# Tuning a minibinder against a Pseudomonadota integrase

Target, an integrase from Pseudomonadota (possibly one domain of it): MGTITERKRRGGSIGYTAQIRLKERGVVVYTEAKTFDRAQAASAWLKKREKELAQPGARETAKEEDPLLSR

Starting design: GSYREEIKEILKKSGNPKTLNMIKNILDFEIDPAGKEMLKSFVELAKIRGASPEAASEVLSAIDNFKGGKDEEKILKPILALLKEILQ

Predicted structure:
Amino acid sequence: MGTITERKRRGGSIGYTAQIRLKERGVVVYTEAKTFDRAQAASAWLKKREKELAQPGARETAKEEDPLLSR
Amino acid sequence: GSYREEIKEILKKSGNPKTLNMIKNILDFEIDPAGKEMLKSFVELAKIRGASPEAASEVLSAIDNFKGGKDEEKILKPILALLKEILQ
Repeated sequence: MGTITERKRRGGSIGYTAQIRLKERGVVVYTEAKTFDRAQAASAWLKKREKELAQPGARETAKEEDPLLSR
Repeated sequence: GSYREEIKEILKKSGNPKTLNMIKNILDFEIDPAGKEMLKSFVELAKIRGASPEAASEVLSAIDNFKGGKDEEKILKPILALLKEILQ
């Protein structure tokens, strides 16, 4: 599940933040965010990333590669 | 040093994992509704990793009390404390 939000940087420029949140039993168990200068780039990244995370084993691999989630 | 710089240092020592890069992104932007939502999602993850209810509550309270502008330190301080609890 992902969202894209237009946000204002501290320097005044605009960025588009794509955020992914994966939930299990209503609790967020994984989250990832990336900011782009263009909305289309954020959308493309989000679509690709959601597809990657939908593949078998991908969520476990992402959690294992993240020290916060693997401890 | 400032809370912002201490947070950046902790994230660097941790290897800047994708989950914690979300915190770095929050720090680069003005605190807005999206940033507050990202912080709430992070707090849920921190609880799974064993963060105390007290540390989590301090972050959530800071989000709810944030009035904009110069209140940023009031959010950054409990974020730093939470990070220290779960990464150390």

All structures and outcomes here come from computer prediction, not from an assay.

## Asn25Gly and Asp28Gln

Problem: Only mutants with better predicted binding make the budget. Does Asn25Gly with Asp28Gln qualify?

Solution: It doesn't; predicted binding is flat, so the starting sequence remains the working design. In binder helix 2, Gly25 gives up asparagine's hydrogen bond to target Thr35 and makes one through its backbone to target Arg7. Gln28 adds a hydrogen bond to target Arg9, but binder Glu30 loses its backbone pairing with target Lys8. Gains and losses may cancel.

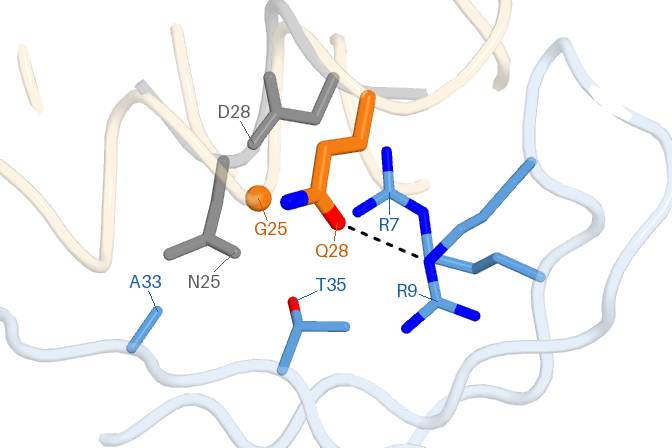
Asn25Gly and Asp28Gln near target Arg7, Arg9 and Thr35, with old side chains gray, new ones orange and target residues blue. Here and below, any dashes link polar atoms that lie close in one sampled model; only those that persist from model to model count as bonds in the text.

## Asp28Glu, Glu37Arg and Leu45Phe

Problem: How does the Asp28Glu, Glu37Arg, Leu45Phe mutant stack up against the working design?

Solution: Roughly level in predicted binding, and it is set aside. The longer Glu28 reaches target Arg9 for a salt bridge. In helix 3, Phe45 trades target Val29 and Tyr30 for Leu68, one largely hydrophobic contact for another. Position 37 only grazes the target with either charge.

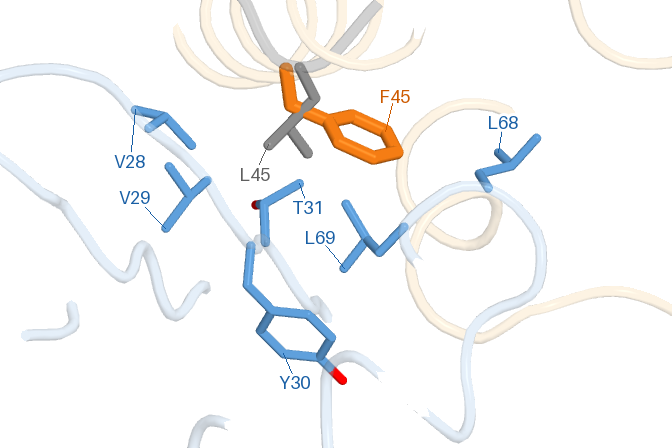
Leu45Phe with target Val28, Val29, Tyr30, Thr31, Leu68 and Leu69.

## Phe29His, Glu44Asp and Leu45His

Problem: Explain whether Phe29His, Glu44Asp and Leu45His together gain or lose predicted affinity.

Solution: Neither; predicted affinity is conserved, and the working design stays. In the binder's loop, His29 keeps phenylalanine's packing against target Arg7, Lys8, Arg9 and Thr35, suggesting that another flat ring can serve. The shorter Asp44 loses a hydrogen bond to target Val28's backbone, while His45 packs less widely but gains one to target Asp66.

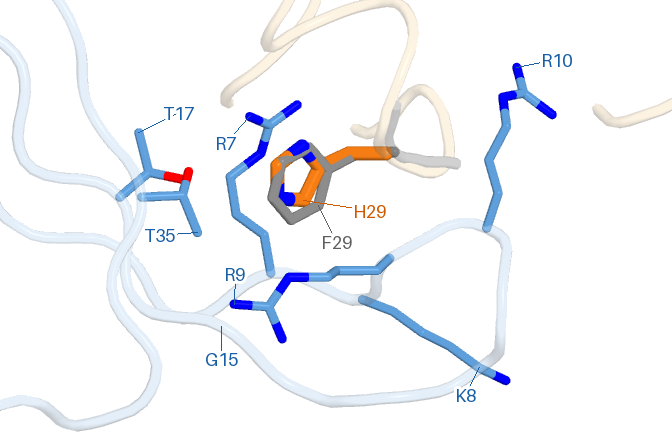
Phe29His with target Arg7 through Arg10 and Thr35.

## Asn25Val, Glu30Pro and Ala34Glu

Problem: Does the Asn25Val, Glu30Pro, Ala34Glu mutant earn a place in the budget?

Solution: It qualifies; predicted binding goes up, and this becomes the working design. Val25 replaces the hydrogen bond to target Thr35 with packing on Thr17 and Ala33, plus a backbone bond to Arg7. Pro30 cannot donate glutamate's backbone hydrogen bond to target Lys8, but rests on Arg9 and Arg10 and may stiffen the binder's loop. In helix 3, Glu34 hydrogen-bonds to target Thr5 and Gln19, which alanine's methyl cannot do. The three changes share the credit.

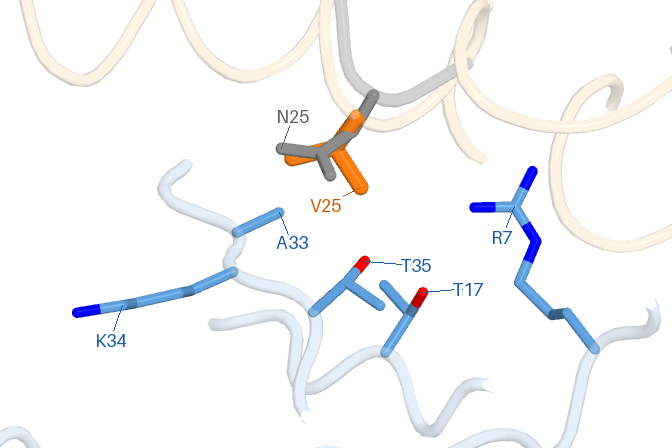
Asn25Val with target Arg7, Thr17, Ala33, Lys34 and Thr35.

## Ser41Thr and Ile86Asp

Problem: How does Ser41Thr with Ile86Asp compare with the working design?

Solution: Behind it in predicted binding. In helix 3, Thr41 packs against target Val28 and Thr31, which serine only brushed, but binder Glu44 loses its hold on that valine. In helix 5, Asp86 swaps packing on target Leu68 for a salt bridge to Arg71. An exposed charge pair may be poor compensation for hydrophobic contact.

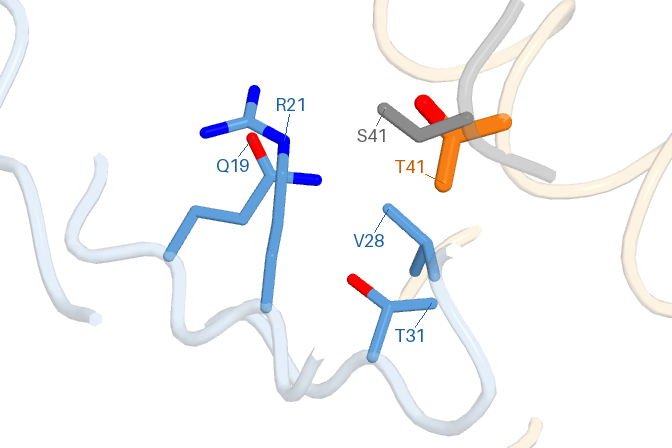
Ser41Thr with target Gln19, Arg21, Val28 and Thr31.

## Arg4Asn and Glu85Lys

Problem: Does Arg4Asn with Glu85Lys gain or lose predicted affinity?

Solution: It loses predicted affinity. Asn4 removes a positive charge in helix 1 near target Arg10, which ought to help, and position 85 has no lasting target contact before or after. Binder Thr19, Val25 and Pro30 each lose a contact, but the changed residues' own contacts do not explain the result.

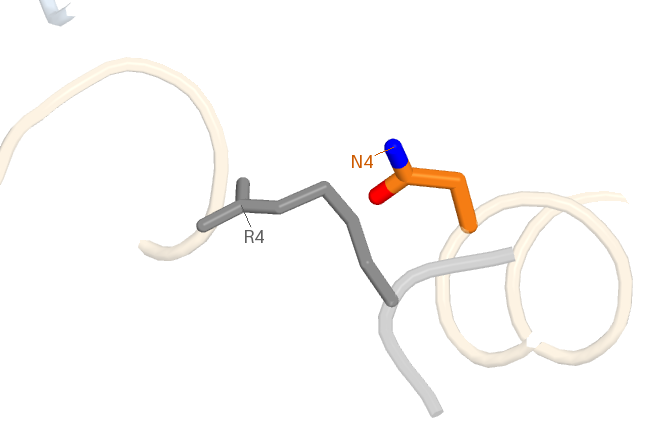
Arg4Asn, with the old binder laid onto the new pose and no target residue close enough to draw.

## Leu20Phe and Val25Asp

Problem: With a budget for predicted improvements only, does Leu20Phe with Val25Asp qualify?

Solution: It doesn't; predicted binding goes down. Phe20 newly reaches target Leu68 from helix 2, while neighboring binder Thr19 loses that contact. Asp25 forms a salt bridge with target Arg7 but abandons valine's packing on Thr17 and Ala33. That snug spot may suit a nonpolar group better than a carboxylate, which is costly to strip of water.

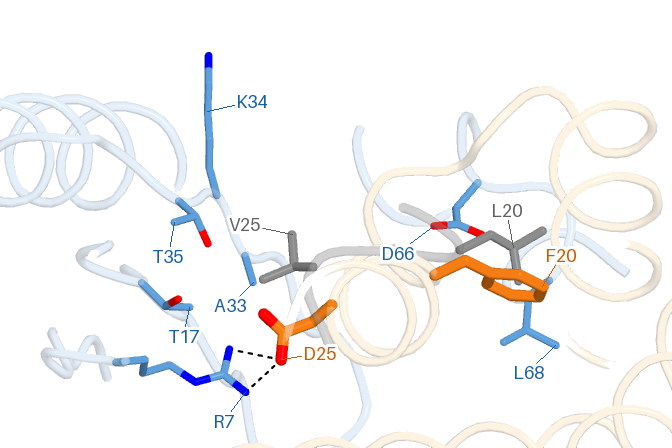
Val25Asp and Leu20Phe with target Arg7, Thr17, Ala33 and Leu68.

## Leu20Ile, Leu27Met and Asp28Tyr

Problem: Where does the Leu20Ile, Leu27Met, Asp28Tyr mutant stand against the working design?

Solution: Far behind it in predicted binding, with no reliable placement on the target. In the working design, Leu20 makes no steady contact, while Leu27 and Asp28 hydrogen-bond through their backbones to target Arg10. The new side chains might disturb the end of helix 2 that presents those groups, but no single change can be blamed.

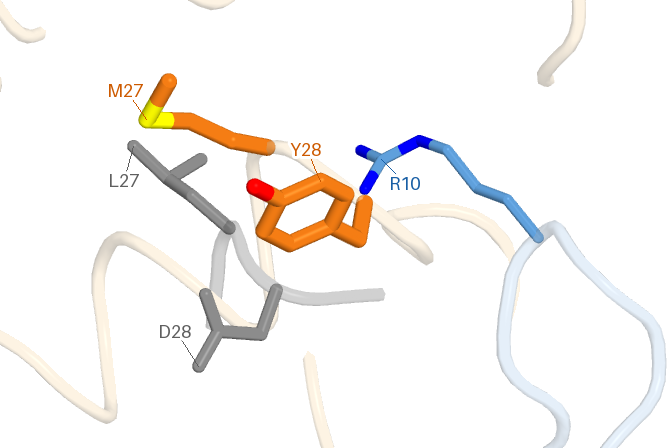
Asp28Tyr and Leu27Met near target Arg10, laid onto the earlier design's pose.

## Ser41Gln and Leu45Tyr

Problem: Explain what Ser41Gln with Leu45Tyr does to predicted affinity.

Solution: Predicted affinity falls. Gln41 hydrogen-bonds to target Arg21, and Tyr45 to target Asp66, though position 45 loses its packing on target Leu69. Elsewhere, binder Thr19 leaves target Leu68, and binder Val25 and Glu34 each lose a hydrogen bond. The larger pair may shift the binder enough to outweigh its local gains.

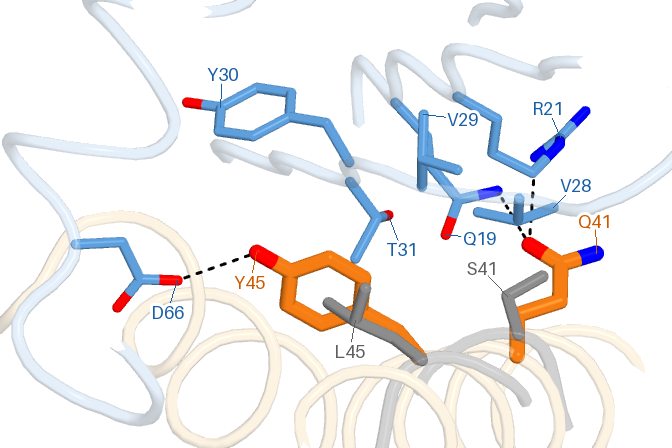
Leu45Tyr and Ser41Gln with target Arg21, Val29, Tyr30, Thr31 and Asp66.

## Pro17Ala and Ile48Thr

Problem: Does Pro17Ala with Ile48Thr make the budget?

Solution: It doesn't; predicted binding is flat. Ala17, in helix 2, picks up packing on target Pro67. In helix 3, Ile48 only skims target Val28, and Thr48 only skims Val27. Both positions seem peripheral in this pose.

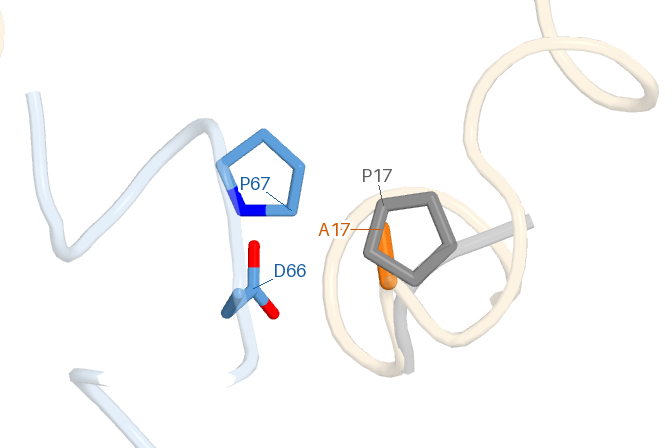
Pro17Ala with target Asp66 and Pro67.

## Asn21Glu and Ile86Leu

Problem: How does Asn21Glu with Ile86Leu stack up against the working design?

Solution: Roughly level in predicted binding, so neither change is kept. Position 21 makes only glancing contact with target Ala33 either way. Leu86 loses a backbone hydrogen bond to target Arg71 but still packs on Leu68. Since the aspartate mutant lost that packing and fell behind, hydrophobic character may matter more here than exact shape.

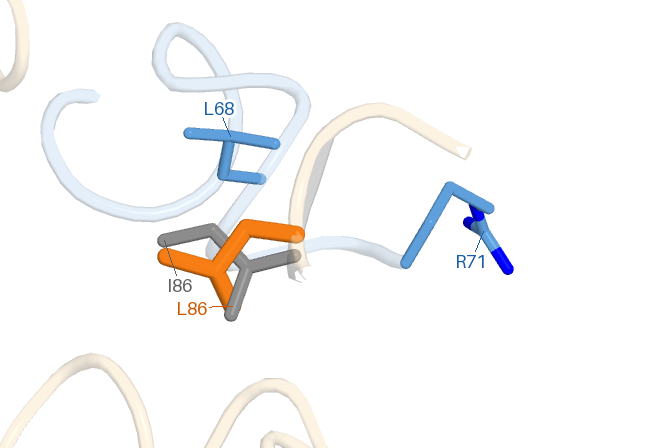
Ile86Leu with target Leu68 and Arg71.

## Phe29Asn and Pro30Ile

Problem: Does Phe29Asn with Pro30Ile gain or lose predicted affinity?

Solution: It loses a great deal of predicted affinity, and its pose is uncertain. Binder Phe29 had lain across target Arg7, Lys8, Arg9, Gly15 and Thr35, with Pro30 against Arg9 and Arg10. Removing both rings probably costs the loop packing surface and rigidity, though their separate contributions are unknown.

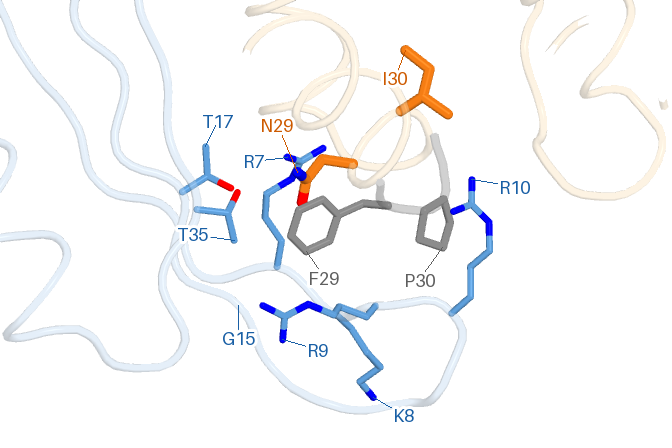
Phe29Asn and Pro30Ile near target Arg7 through Arg10, laid onto the earlier design's pose.

## Glu37Ser and Ser41Asp

Problem: Is Glu37Ser with Ser41Asp worth budgeting for?

Solution: It is; predicted binding goes up, and the mutant becomes the working design. Glu37 had no steady partner and Ser41 only light contacts. Now Ser37 hydrogen-bonds to target Arg21, and Asp41, one helical turn away, forms a salt bridge with it, although binder Glu44 lets go of target Val28. The pair appears to place negative charge where the arginine can use it, something neither threonine nor glutamine at 41 offered.

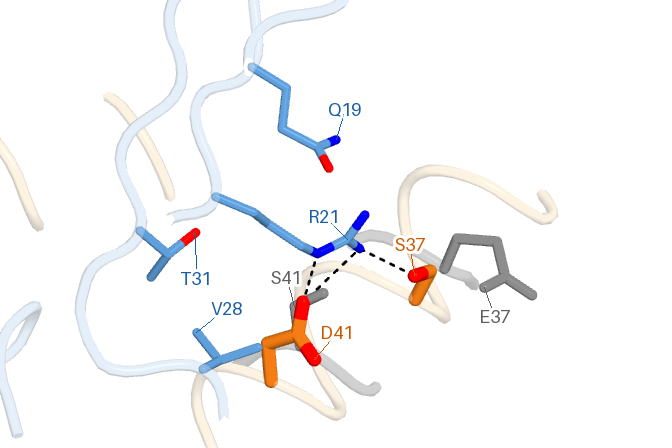
Ser41Asp and Glu37Ser with target Gln19, Arg21, Val28 and Thr31.

## Thr19Asp and Leu45Ile

Problem: How does Thr19Asp with Leu45Ile measure up to the working design?

Solution: Far behind it in predicted binding, with no dependable pose. Thr19, in helix 2, had hydrogen-bonded to target Asp66 and packed on Leu68 and Leu69, while Leu45 lay against target Leu69 and Arg71. Aspartate would face a like charge, and isoleucine branches closer to the backbone, so both changes could loosen the grip on the target's tail.

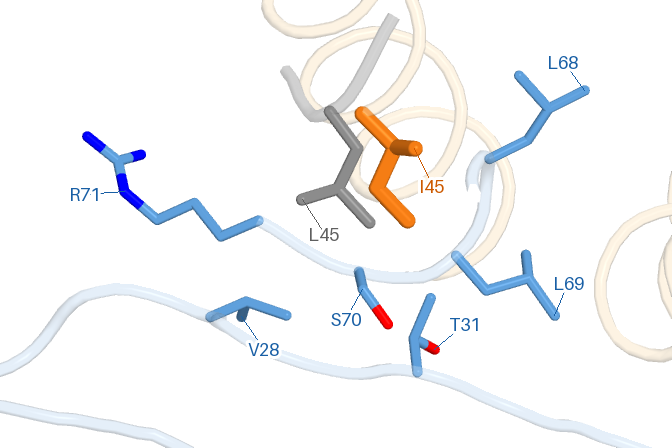
Leu45Ile near target Leu68, Leu69 and Arg71, laid onto the earlier design's pose.

## Thr19Asp and Ile48Leu

Problem: Explain whether Thr19Asp with Ile48Leu gains or loses predicted affinity.

Solution: It loses predicted affinity. Asp19 sits beside negatively charged target Asp66, without threonine's hydrogen bonds or its packing on target Leu69. Leu48 moves from target Arg71 to Val27 and Val29. Both Thr19Asp mutants fall behind, which points to charge repulsion, although neither tests that change alone.

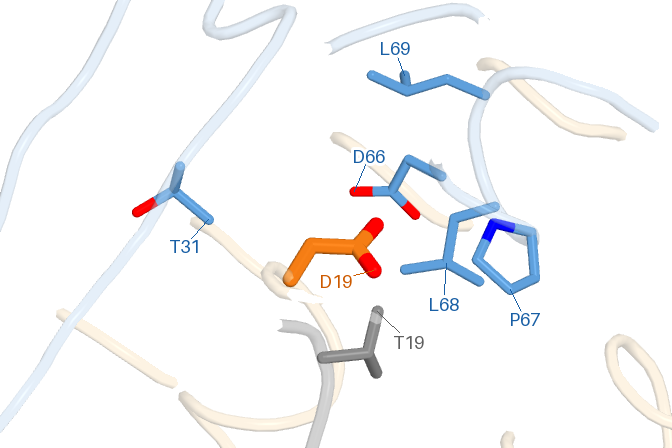
Thr19Asp with target Thr31 and Asp66 through Leu69.

## Arg4Lys and Met22Phe

Problem: Does Arg4Lys with Met22Phe qualify for the budget?

Solution: It qualifies; predicted binding goes up, making this the working design. Lys4 keeps a positive charge near target Arg10, much as before. In helix 2, Met22 packed only on target Thr31, whereas Phe22 also reaches Gln19, Glu32, Ala33 and Leu69. A broad ring joining the target's strands to its tail is the likelier source of the gain, though the changes are not separated.

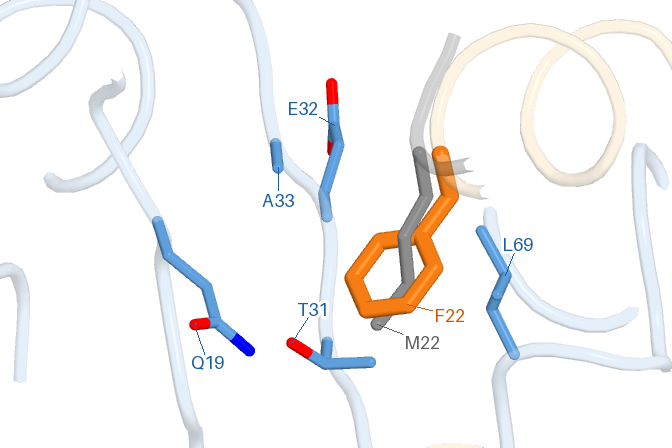
Met22Phe with target Gln19, Thr31, Glu32, Ala33 and Leu69.

## Pro30Glu, Met38Glu and Leu45Ser

Problem: How does the Pro30Glu, Met38Glu, Leu45Ser mutant compare with the working design?

Solution: Far behind it in predicted binding, and it cannot be placed with confidence. Glu30 restores the starting residue, removing the proline that packed on target Arg9 and Arg10. Glu38 puts a charge where methionine lightly met the target's strands. Ser45 is probably too small and polar to replace leucine against target Leu69, Ser70 and Arg71. Any of these could contribute.

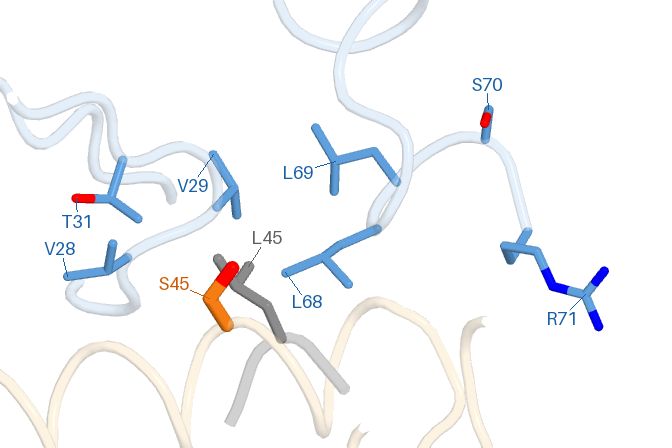
Leu45Ser with target Leu68 through Arg71.

## Pro30Ala and Arg49Trp

Problem: Does Pro30Ala with Arg49Trp gain or lose predicted affinity?

Solution: Predicted affinity drops sharply. Ala30 only grazes target Arg7 and Arg10, and binder Val25 and Phe29 each lose a contact nearby. In helix 3, Trp49 still packs on target Pro67 and Leu68 but lacks arginine's hydrogen bond to the Ser70 backbone. Every mutant replacing Pro30 falls far behind, suggesting that proline shapes the loop, though each carries other changes.

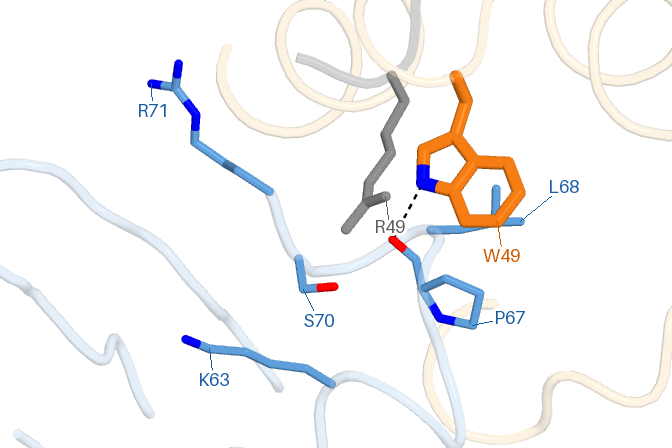
Arg49Trp with target Pro67, Leu68, Ser70 and Arg71.

## What this target wants from a binder

The best design carries Arg4Lys, Met22Phe, Asn25Val, Glu30Pro, Ala34Glu, Glu37Ser and Ser41Asp. It is predicted to bind far better than the start, with a confidently modelled interface.

Final design: GSYKEEIKEILKKSGNPKTLNFIKVILDFPIDPEGKSMLKDFVELAKIRGASPEAASEVLSAIDNFKGGKDEEKILKPILALLKEILQ

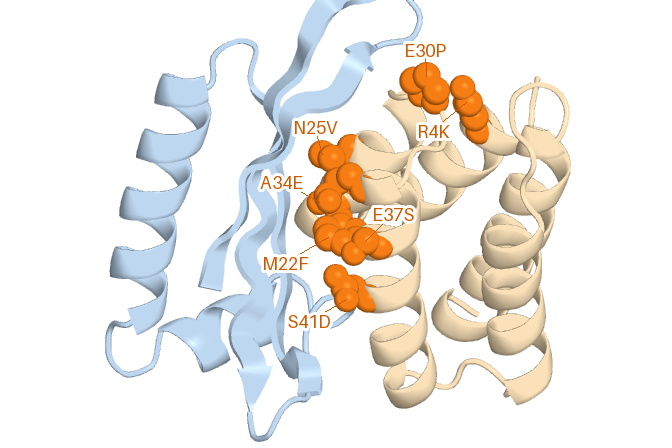
The final complex, with the target pale blue, the binder pale orange and side chains that differ from the start as orange spheres.

Along target Arg7 through Arg10, the predictions favor a flat ring at binder position 29 and proline at 30, with backbone hydrogen bonds to Arg10. Binder Asp32 and Glu72 supply salt bridges to that basic stretch.

Across the target's strands, they favor a large aromatic at binder position 22, a compact nonpolar residue at 25 and a hydrogen-bonding glutamate at 34. Serine at 37 with aspartate at 41 suits target Arg21.

At the target's tail, they favor binder Thr19 for hydrogen bonding to Asp66, Arg49 for bonding to the backbone, and hydrophobic residues at 45 and 86 against Leu69 and Leu68. Mutants with phenylalanine or histidine at 45 stay level in the starting background.

The predictions discourage aspartate at binder positions 19, 25 and 86, replacing Pro30, and trading packing for a salt bridge. Because every mutant combines changes, these preferences remain inferences.